# Substitutions in a nanobody designed against ferrous iron transport protein A

The target is ferrous iron transport protein A from Anaerospora, a small protein of a family involved in bacterial iron uptake. Its site is formed by β-strands and adjoining loops and mixes hydrophobic with charged side chains. The binder is a nanobody (VHH) of 125 residues. All structures and outcomes come from computation, and none is an experimental measurement.

Target sequence: MDDVMPLTLLKRGDKAIVASLEPLTAAHFSKLSAFGILPDVLVCVVQSSPAVILQIDYTKVALDRRIAQGIMVVKLRK

Starting design: QVQLVESGGGSVQAGGSLRLSCAASGTTLGEYAVGWFRQAPGKEREGVAALRAVLGRTYYADSVKGRFTVSLDNAKNTVYLQMNSLKPEDTALYYCAAIRSLFSGVARESNVDYWGQGTQVTVSA

Predicted complex (target, then binder):
């Protein structure tokens, strides 16, 4: 198993699998789950700054970096 | 291009066992969960089991927990479904699938990018 890391360490074009949302509050968890950000979801980073923009299937989701820091992922190899 | 090749289907009596195999391209295990769906005659296709190799996680439908086991042979890029204590209601066409995302462990057809050809499992009373 590759190392788990915060989503904010990823760069544009990186793909990852969401491993955990445990660092986040219940309110943030609820918002992210409504956007489809849950364990075992494939995400692609469209933009890493100033906000994090993720592609999930056909939807783009913009996240504040503080929230994105609590999304733990496993980065996929290129 | 992803290819999924199933094998191992057949007929057995209730209480018996079968092992299905799904040989996948190497890149499939990096990006996809690999799993199994089944479709009985006159029923909707349903998710059975899945493995997310990069997380080391496995998932099972409630109807098969304790009886079915999914596993991976990394060297062969092959995912196995061991089916024990088979019941007539397990009779179905079983499909291997490459699944983009699982939502709380639930495999949905809308998240499948690639399907295998299907292999028949028949369990007689």
């Amino acid at each position: 198993m590759d190392d788990v890391m915060p989503l904010t360490l990823l760069k544009r074009g990186d793909k990852a699998i969401v491993a955990s949302l445990e660092p986040l509050t219940a309110a943030h968890f609820s918002k992210l789950s409504a956007f489809g950000i849950l364990p075992d979801v494939l995400v692609c980073v469209v933009q890493s700054s100033p906000a994090v923009i993720l592609q999930i299937d056909y939807t783009k989701v913009a996240l504040d970096r503080r929230i994105a820091q609590g999304i733990m992922v496993v980065k996929l190899r290129k | 291009q992803v290819q999924l090749v199933e094998s191992g289907g057949g007929s057995v009596q209730a209480g018996g066992s079968l092992r299905l195999s799904c040989a996948a391209s190497g890149t499939t295990l990096g990006e996809y969960a690999v799993g199994w769906f089944r479709q009985a005659p006159g029923k909707e296709r349903e998710g059975v089991a899945a493995l997310r190799a990069v997380l080391g996680r496995t998932y099972y439908a409630d109807s098969v927990k304790g009886r079915f086991t999914v596993s991976l042979d990394n060297a062969k890029n092959t995912v196995y479904l061991q089916m024990n204590s088979l019941k007539p209601e397990d009779t179905a066409l079983y499909y291997c699938a490459a699944i983009r995302s699982l939502f709380s462990g639930v495999a949905r057809e809308s998240n499948v990018d690639y399907w295998g050809q299907g292999t028949q499992v028949t369990v007689s009373a």

Residues are numbered sequentially along each chain, without an antibody numbering scheme. In the starting model, binder E31 in CDR1 forms a salt bridge with target K15. In CDR2, binder V54 and L55 lie against target I17, while binder R52 and Y59 make polar contacts with target D40. In CDR3, binder R100 pairs with target D57, and binder S101, L102 and F103 run along the target from G36 to L42. Each trial is compared with the working design, the best up to that point.

## Trial 1: F103M

F103M ranks about the same as the starting design and is not kept. Binder F103 rests against target G36, L38 and V41, whereas methionine finds no consistent partner. Several contacts elsewhere disappear, and the backbone of binder L102 gains a hydrogen bond to target D40. The level result suggests that the aromatic ring is dispensable.

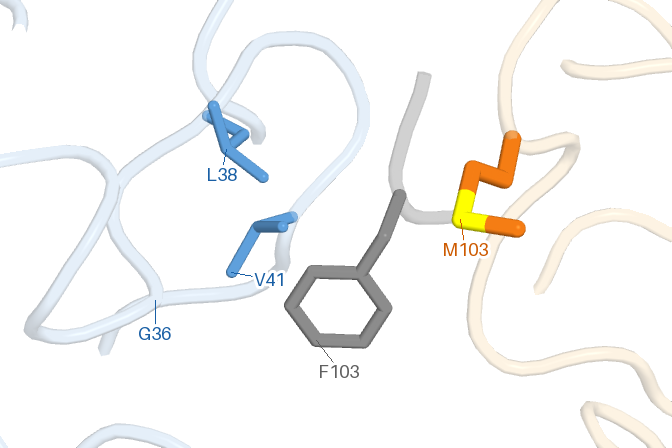
F103M is shown with target G36, L38 and V41, with the old side chain in gray, the new one in orange and target residues in blue. Throughout, dashed lines are the polar contacts of just the one model drawn; the discussion ignores those that don't recur across predictions.

## Trial 2: G30S+L102Y

With G30S+L102Y the design ranks far worse. Binder G30 only grazes target L76, while L102 lies against target D40 and shares a backbone hydrogen bond with it. The variant cannot be placed reliably on the target. Tyrosine may be too bulky beside D40, or serine may restrict CDR1, but the two effects are not separated.

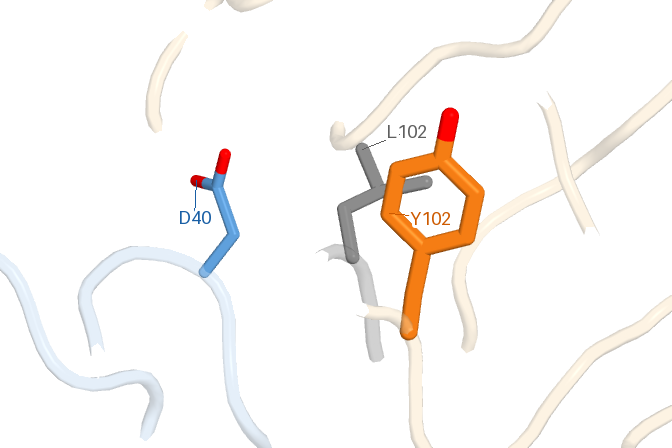
L102Y is shown beside target D40.

## Trial 3: R52E

R52E ranks far worse than the working design. The binder's arginine contacts target I17 and holds target D40 through a salt bridge and a hydrogen bond to its backbone. Glutamate yields no dependable model of the complex. It would put a negative charge next to the D40 carboxylate, probably turning attraction into repulsion.

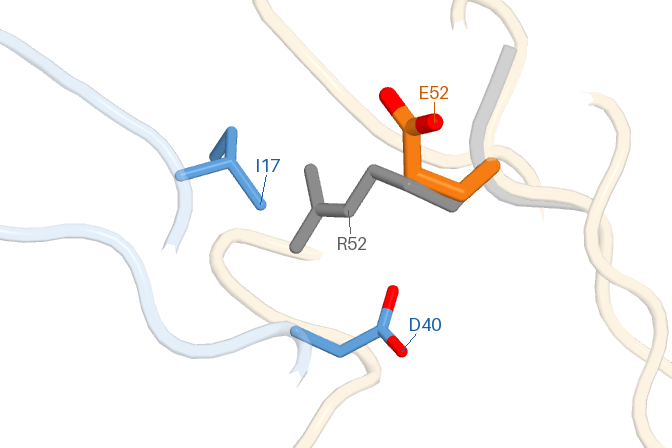
R52E, laid onto the earlier design's pose, is shown with target I17 and D40.

## Trial 4: R52F

R52F also ranks far worse, and the binder's position is again uncertain. Phenylalanine could in principle cover target I17, but it offers target D40 neither a positive charge nor a hydrogen bond donor. Because a neutral replacement fares badly too, repulsion alone is an unlikely explanation at this position. The arginine's polar contacts appear to matter in themselves.

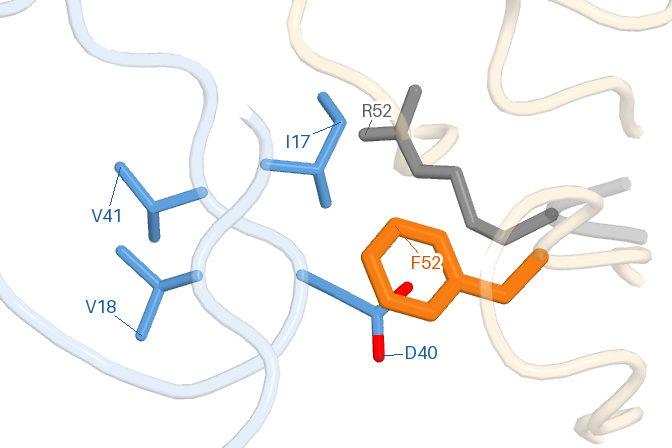
R52F, laid onto the earlier design's pose, is shown with target I17, V18, D40 and V41.

## Trial 5: G56D

G56D ranks better and enters the working design. The glycine, in CDR2, has only marginal contact with target M1, and the aspartate makes no persistent contact with the target. Binder E31 meanwhile loses its packing against target L42 and L76. The contacts do not explain the gain, although an effect on the shape of the CDR2 turn is possible.

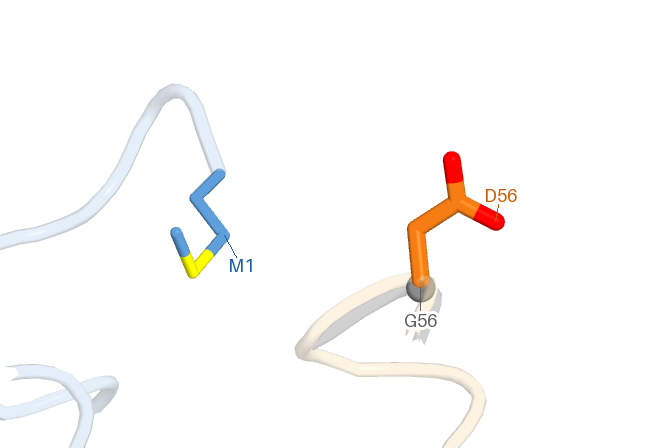
G56D is shown near target M1.

## Trial 6: E31I

The E31I variant ranks far worse than the new working design. Isoleucine touches target L76 but gives up the salt bridge with target K15. Binder Y59 also loses its hold on target D40, and binder S101 its packing with target V41, while F103 gains contact with target P39. Hydrophobic contact seems a poor exchange for the charge pair.

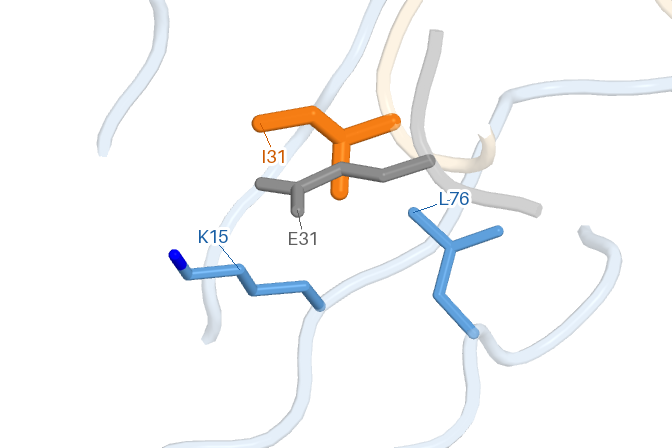
E31I is shown with target K15 and L76.

## Trial 7: S104M

S104M leaves the ranking essentially unchanged and is not carried forward. Binder S104 only brushes target L38 and P39, and the longer methionine settles against no target residue. Neighbouring F103 loses contact with target L38. The side chain at 104 appears to be peripheral, so extra hydrophobic length has little to engage.

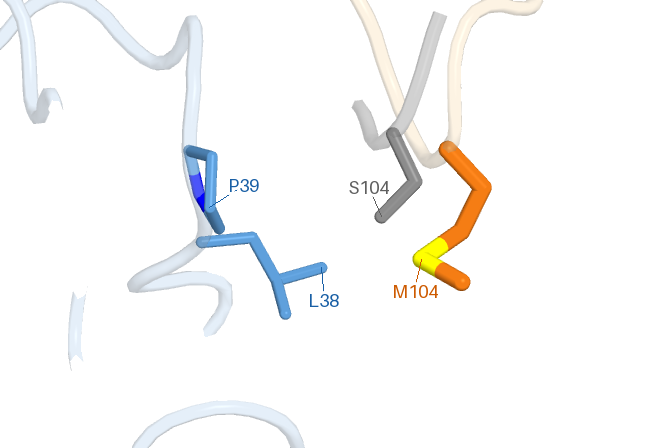
S104M is shown with target L38 and P39.

## Trial 8: S101F

S101F ranks worse. The binder's serine sits against target V41 and forms a hydrogen bond with the backbone of target L42. Phenylalanine contacts target D40 and V41 but lacks that bond, and the hydrogen bonds from binder Y59 and the L102 backbone to D40 are lost as well. The ring probably crowds a place where the two main chains run close together.

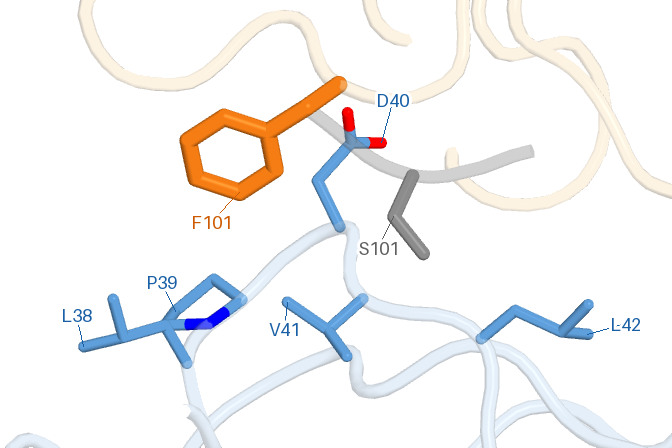
S101F is shown with the target segment from L38 to L42.

## Trial 9: L55K

With L55K the design ranks far worse. In the working design, binder L55 nestles among target M1, I17, A19, D40 and V74, a mostly hydrophobic group. The lysine variant has no reliable placement. Although D40 offers an opposite charge nearby, the likely cost of burying an amine among nonpolar side chains seems to dominate.

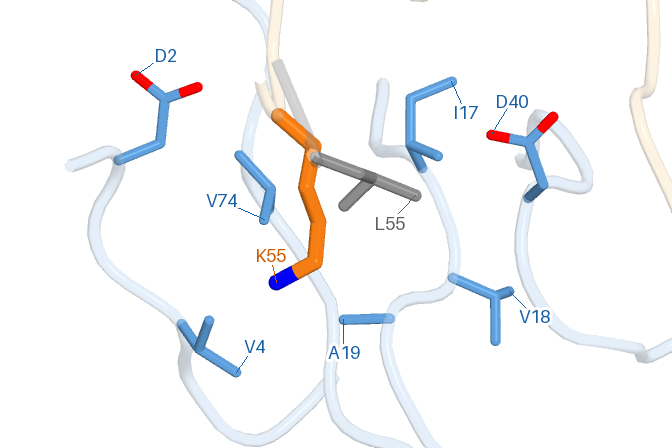
L55K is shown among target residues including I17, A19, D40 and V74.

## Trial 10: S101A+L102I

The pair S101A+L102I ranks far worse. Alanine lacks the hydroxyl for a hydrogen bond to the target L42 backbone and only skims target D40 and V41. Isoleucine still makes a backbone hydrogen bond to D40 but loses leucine's packing there, and binder F103 loses contact with target G36. The missing hydroxyl, the branching of isoleucine close to the backbone, or both may be responsible.

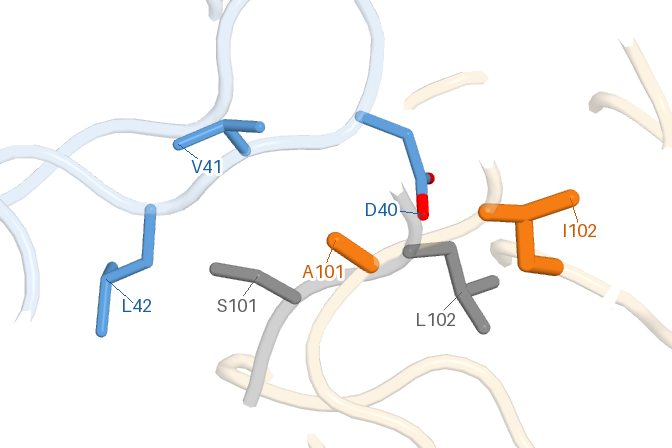
S101A+L102I is shown with target D40, V41 and L42.

## Trial 11: S104T+N111G

S104T+N111G ranks worse than the working design. Binder S104 lies at the fringe of target L38 and P39, and binder N111 at the fringe of target D57. Neither replacement keeps a stable contact. Such small differences do not account for the decline, which could reflect a change in CDR3 conformation from either substitution.

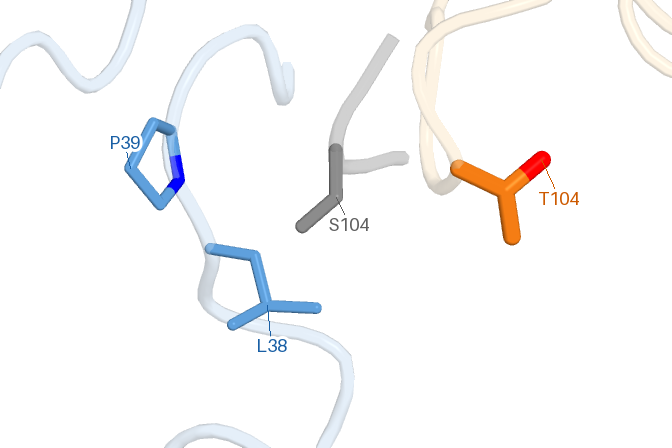
S104T is shown with target L38 and P39.

## Trial 12: L55V+S101G

Combining L55V+S101G gives a design that ranks far worse, with no trustworthy model of the complex. Valine is shorter than leucine and may not reach across target I17, A19 and V74. Glycine removes the side chain that bonds to the target L42 backbone and makes CDR3 more flexible. Two contact regions change at once, so the loss cannot be assigned to either.

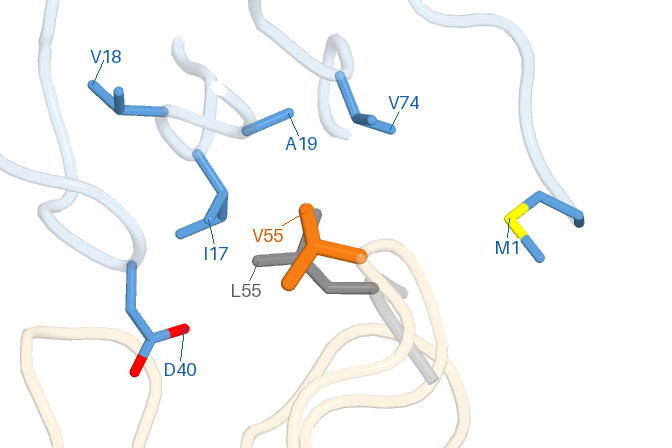
L55V is shown with target M1, I17, V18, A19, D40 and V74.

## Trial 13: L55W

L55W ranks far worse. Leucine's fit among target M1, I17, A19, D40 and V74 gives way to a complex whose arrangement is uncertain. Tryptophan is largely hydrophobic, but its rigid rings are probably too big for the space. Together with L55K, this suggests that binder position 55 is sensitive to both size and polarity.

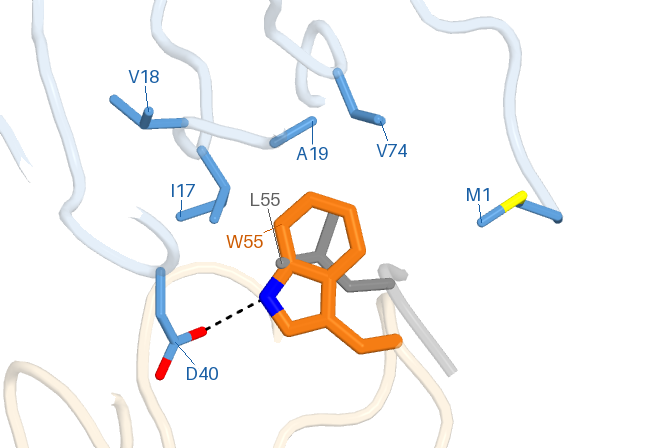
L55W is shown with target M1, I17, V18, A19, D40 and V74.

## Trial 14: E31Y+R100H

The E31Y+R100H variant ranks worse. The salt bridges to target K15 and D57 both disappear. Tyrosine instead lies across target K15, L42 and L76, while histidine scarcely reaches target D40.

Binder F103 gains contact with target P39, but CDR2 loosens: L55 no longer meets target V74, and R57 and Y59 lose their hydrogen bonds to target A19 and D40, respectively. The lost charge pairs are a plausible cause, though their separate shares are unknown.

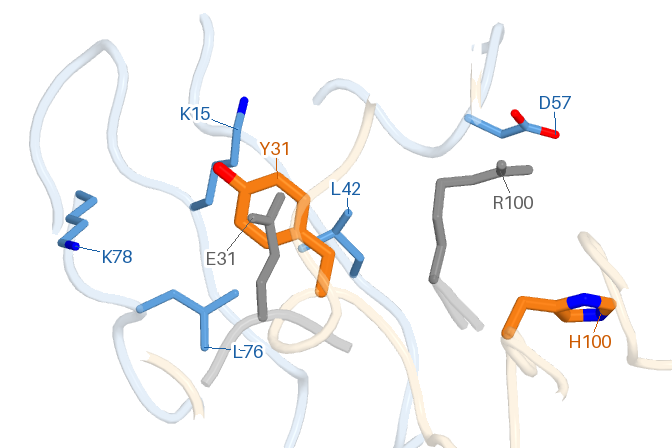
E31Y+R100H is shown with target K15, L42, D57, L76 and K78.

## Trial 15: E31L

E31L ranks far worse. Leucine contacts target L42 in place of the salt bridge with target K15. As in the preceding trial, binder F103 reaches target P39 while binder L55, R57 and Y59 lose contacts. Isoleucine and leucine, each tested alone, thus give the same result, which supports the inference that the carboxylate at 31 helps to position the binder.

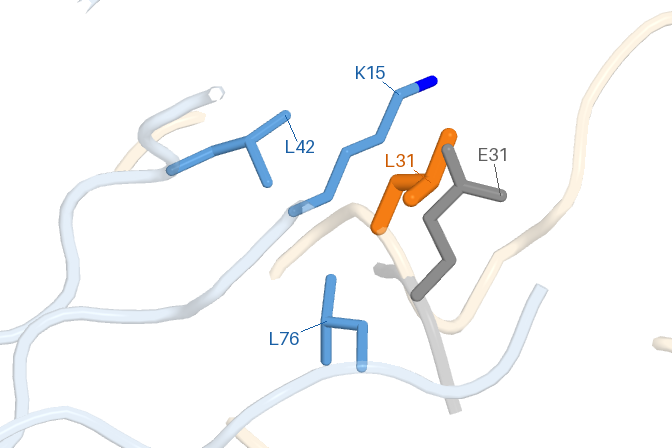
E31L is shown with target K15, L42 and L76.

## Trial 16: R100G+F103P

R100G+F103P ranks better, and both substitutions join G56D in the working design. Glycine gives up the salt bridge with target D57 and has only slight contact with target I17 and L42. Proline touches target V41, where phenylalanine also reached G36 and L38, and binder V54 gains contact with target V74.

The substituted residues make less contact than before, so their packing does not explain the gain. Proline restricts the backbone and may hold CDR3 in a suitable shape, but this trial alone cannot credit either substitution.

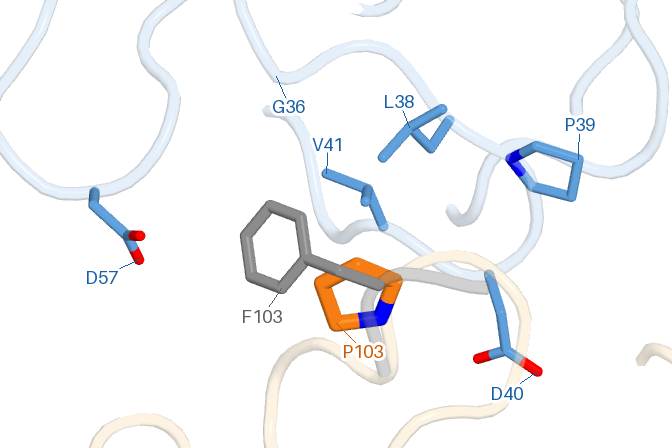
F103P is shown with target residues including G36, L38, P39 and V41.

## Trial 17: G100R

The reversion G100R ranks better and is kept, leaving G56D+F103P as the working design. Arginine restores the salt bridge with target D57. The model also gains the bridge between binder E31 and target K15 and a contact between binder P103 and target L38, while losing a backbone hydrogen bond between binder S104 and target P39.

This result separates the previous pair. With proline present, arginine outranks glycine at 100, so the earlier gain is attributable to F103P and apparently comes in spite of R100G.

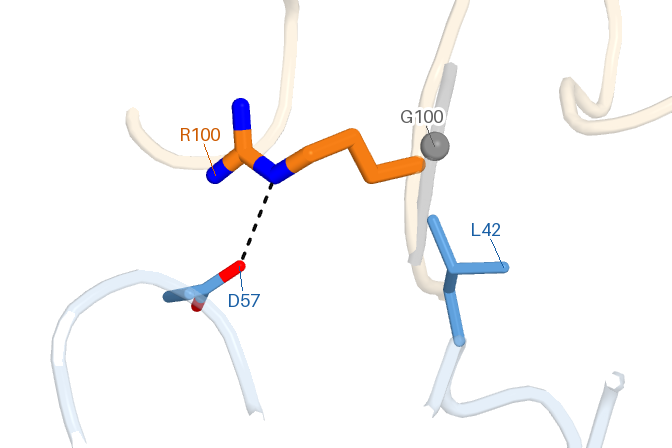
G100R is shown with target L42 and D57.

## Trial 18: L102N

With L102N the design ranks far worse. Asparagine preserves the main-chain hydrogen bond with target D40 but not leucine's packing against it. Further away, binder L55 loses contact with target V74, Y59 its packing with target D40, and R100 its salt bridge with target D57. The backbone bond alone seems insufficient, and leucine's nonpolar shape may help to seat the surrounding loops.

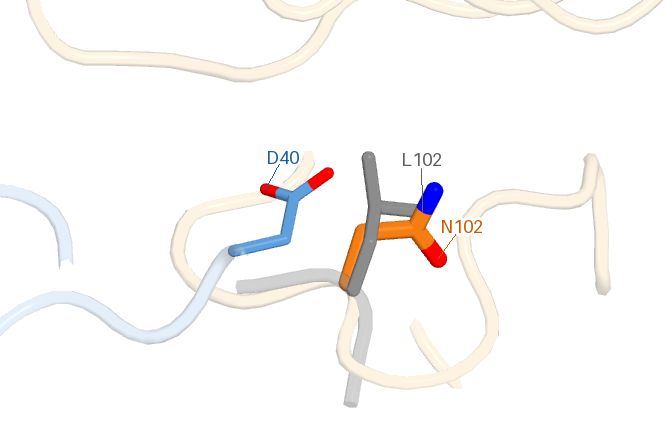
L102N is shown beside target D40.

## Trial 19: P103A

P103A ranks far worse than the working design. Alanine contacts target L38 just as proline does, but the surroundings shift. Binder R52 and L102 gain hydrogen bonds to target D40, whereas binder Y59 lets go of D40 and R100 loses its salt bridge with target D57.

Since the local contact is retained, proline's advantage probably lies in its constraint on the backbone. That reading also fits the similar ranks of phenylalanine and methionine, neither of which imposes such a constraint.

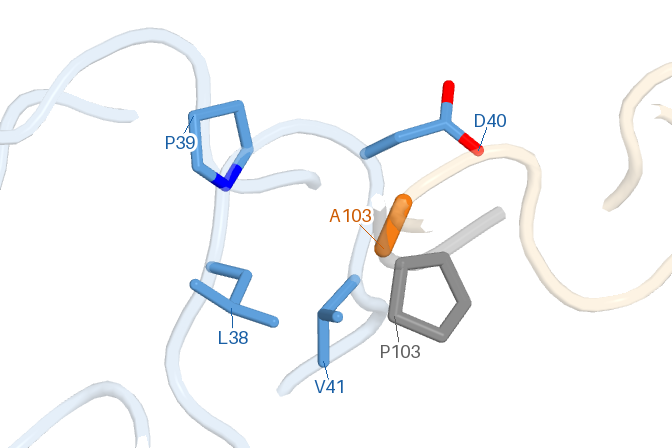
P103A is shown with target L38, P39, D40 and V41.

## Final design: G56D+F103P

The best design overall is that of trial 17, which differs from the start by G56D+F103P. It ranks far better than the starting design, and its interface is predicted with confidence.

Final sequence: QVQLVESGGGSVQAGGSLRLSCAASGTTLGEYAVGWFRQAPGKEREGVAALRAVLDRTYYADSVKGRFTVSLDNAKNTVYLQMNSLKPEDTALYYCAAIRSLPSGVARESNVDYWGQGTQVTVSA

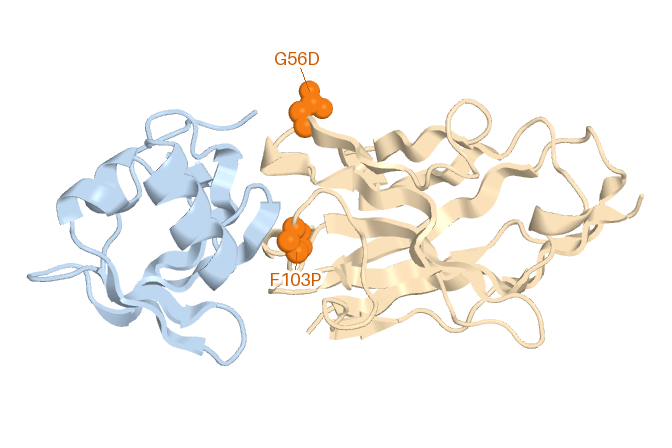
The whole final complex is shown with the target in pale blue, the binder in pale orange and the side chains of binder D56 and P103 as orange spheres.

## What the target wants from a binder

The predictions favor a binder organised around target D40. Binder R52 supplies the opposite charge, Y59 a hydrogen bond, and L102 both packing and a main-chain hydrogen bond. Beside them, the small hydroxyl side chain of S101 reaches the backbone of target L42. The hydrophobic surface of target I17, A19 and V74 is best served, among the residues tried, by a medium-sized aliphatic leucine at binder position 55. Binder V54 and R57 add contacts there, although they, like Y59, are never substituted.

Charge pairs are favored on the flanks, with binder E31 facing target K15 and binder R100 facing target D57. Proline at binder position 103 and aspartate at 56 improve the ranking without making more contact themselves, possibly by shaping their loops. The side chain at 104 appears to contribute little.

The predictions disfavor an acidic or aromatic residue at binder position 52, a charged or oversized one at 55, a hydrophobic one at 31, a bulky one at 101 and alanine in place of proline at 103. Every variant that replaces L102 also ranks far worse, though only asparagine is tested alone. Across these trials, trading a salt bridge or hydrogen bond for a larger hydrophobic surface is not expected to strengthen binding.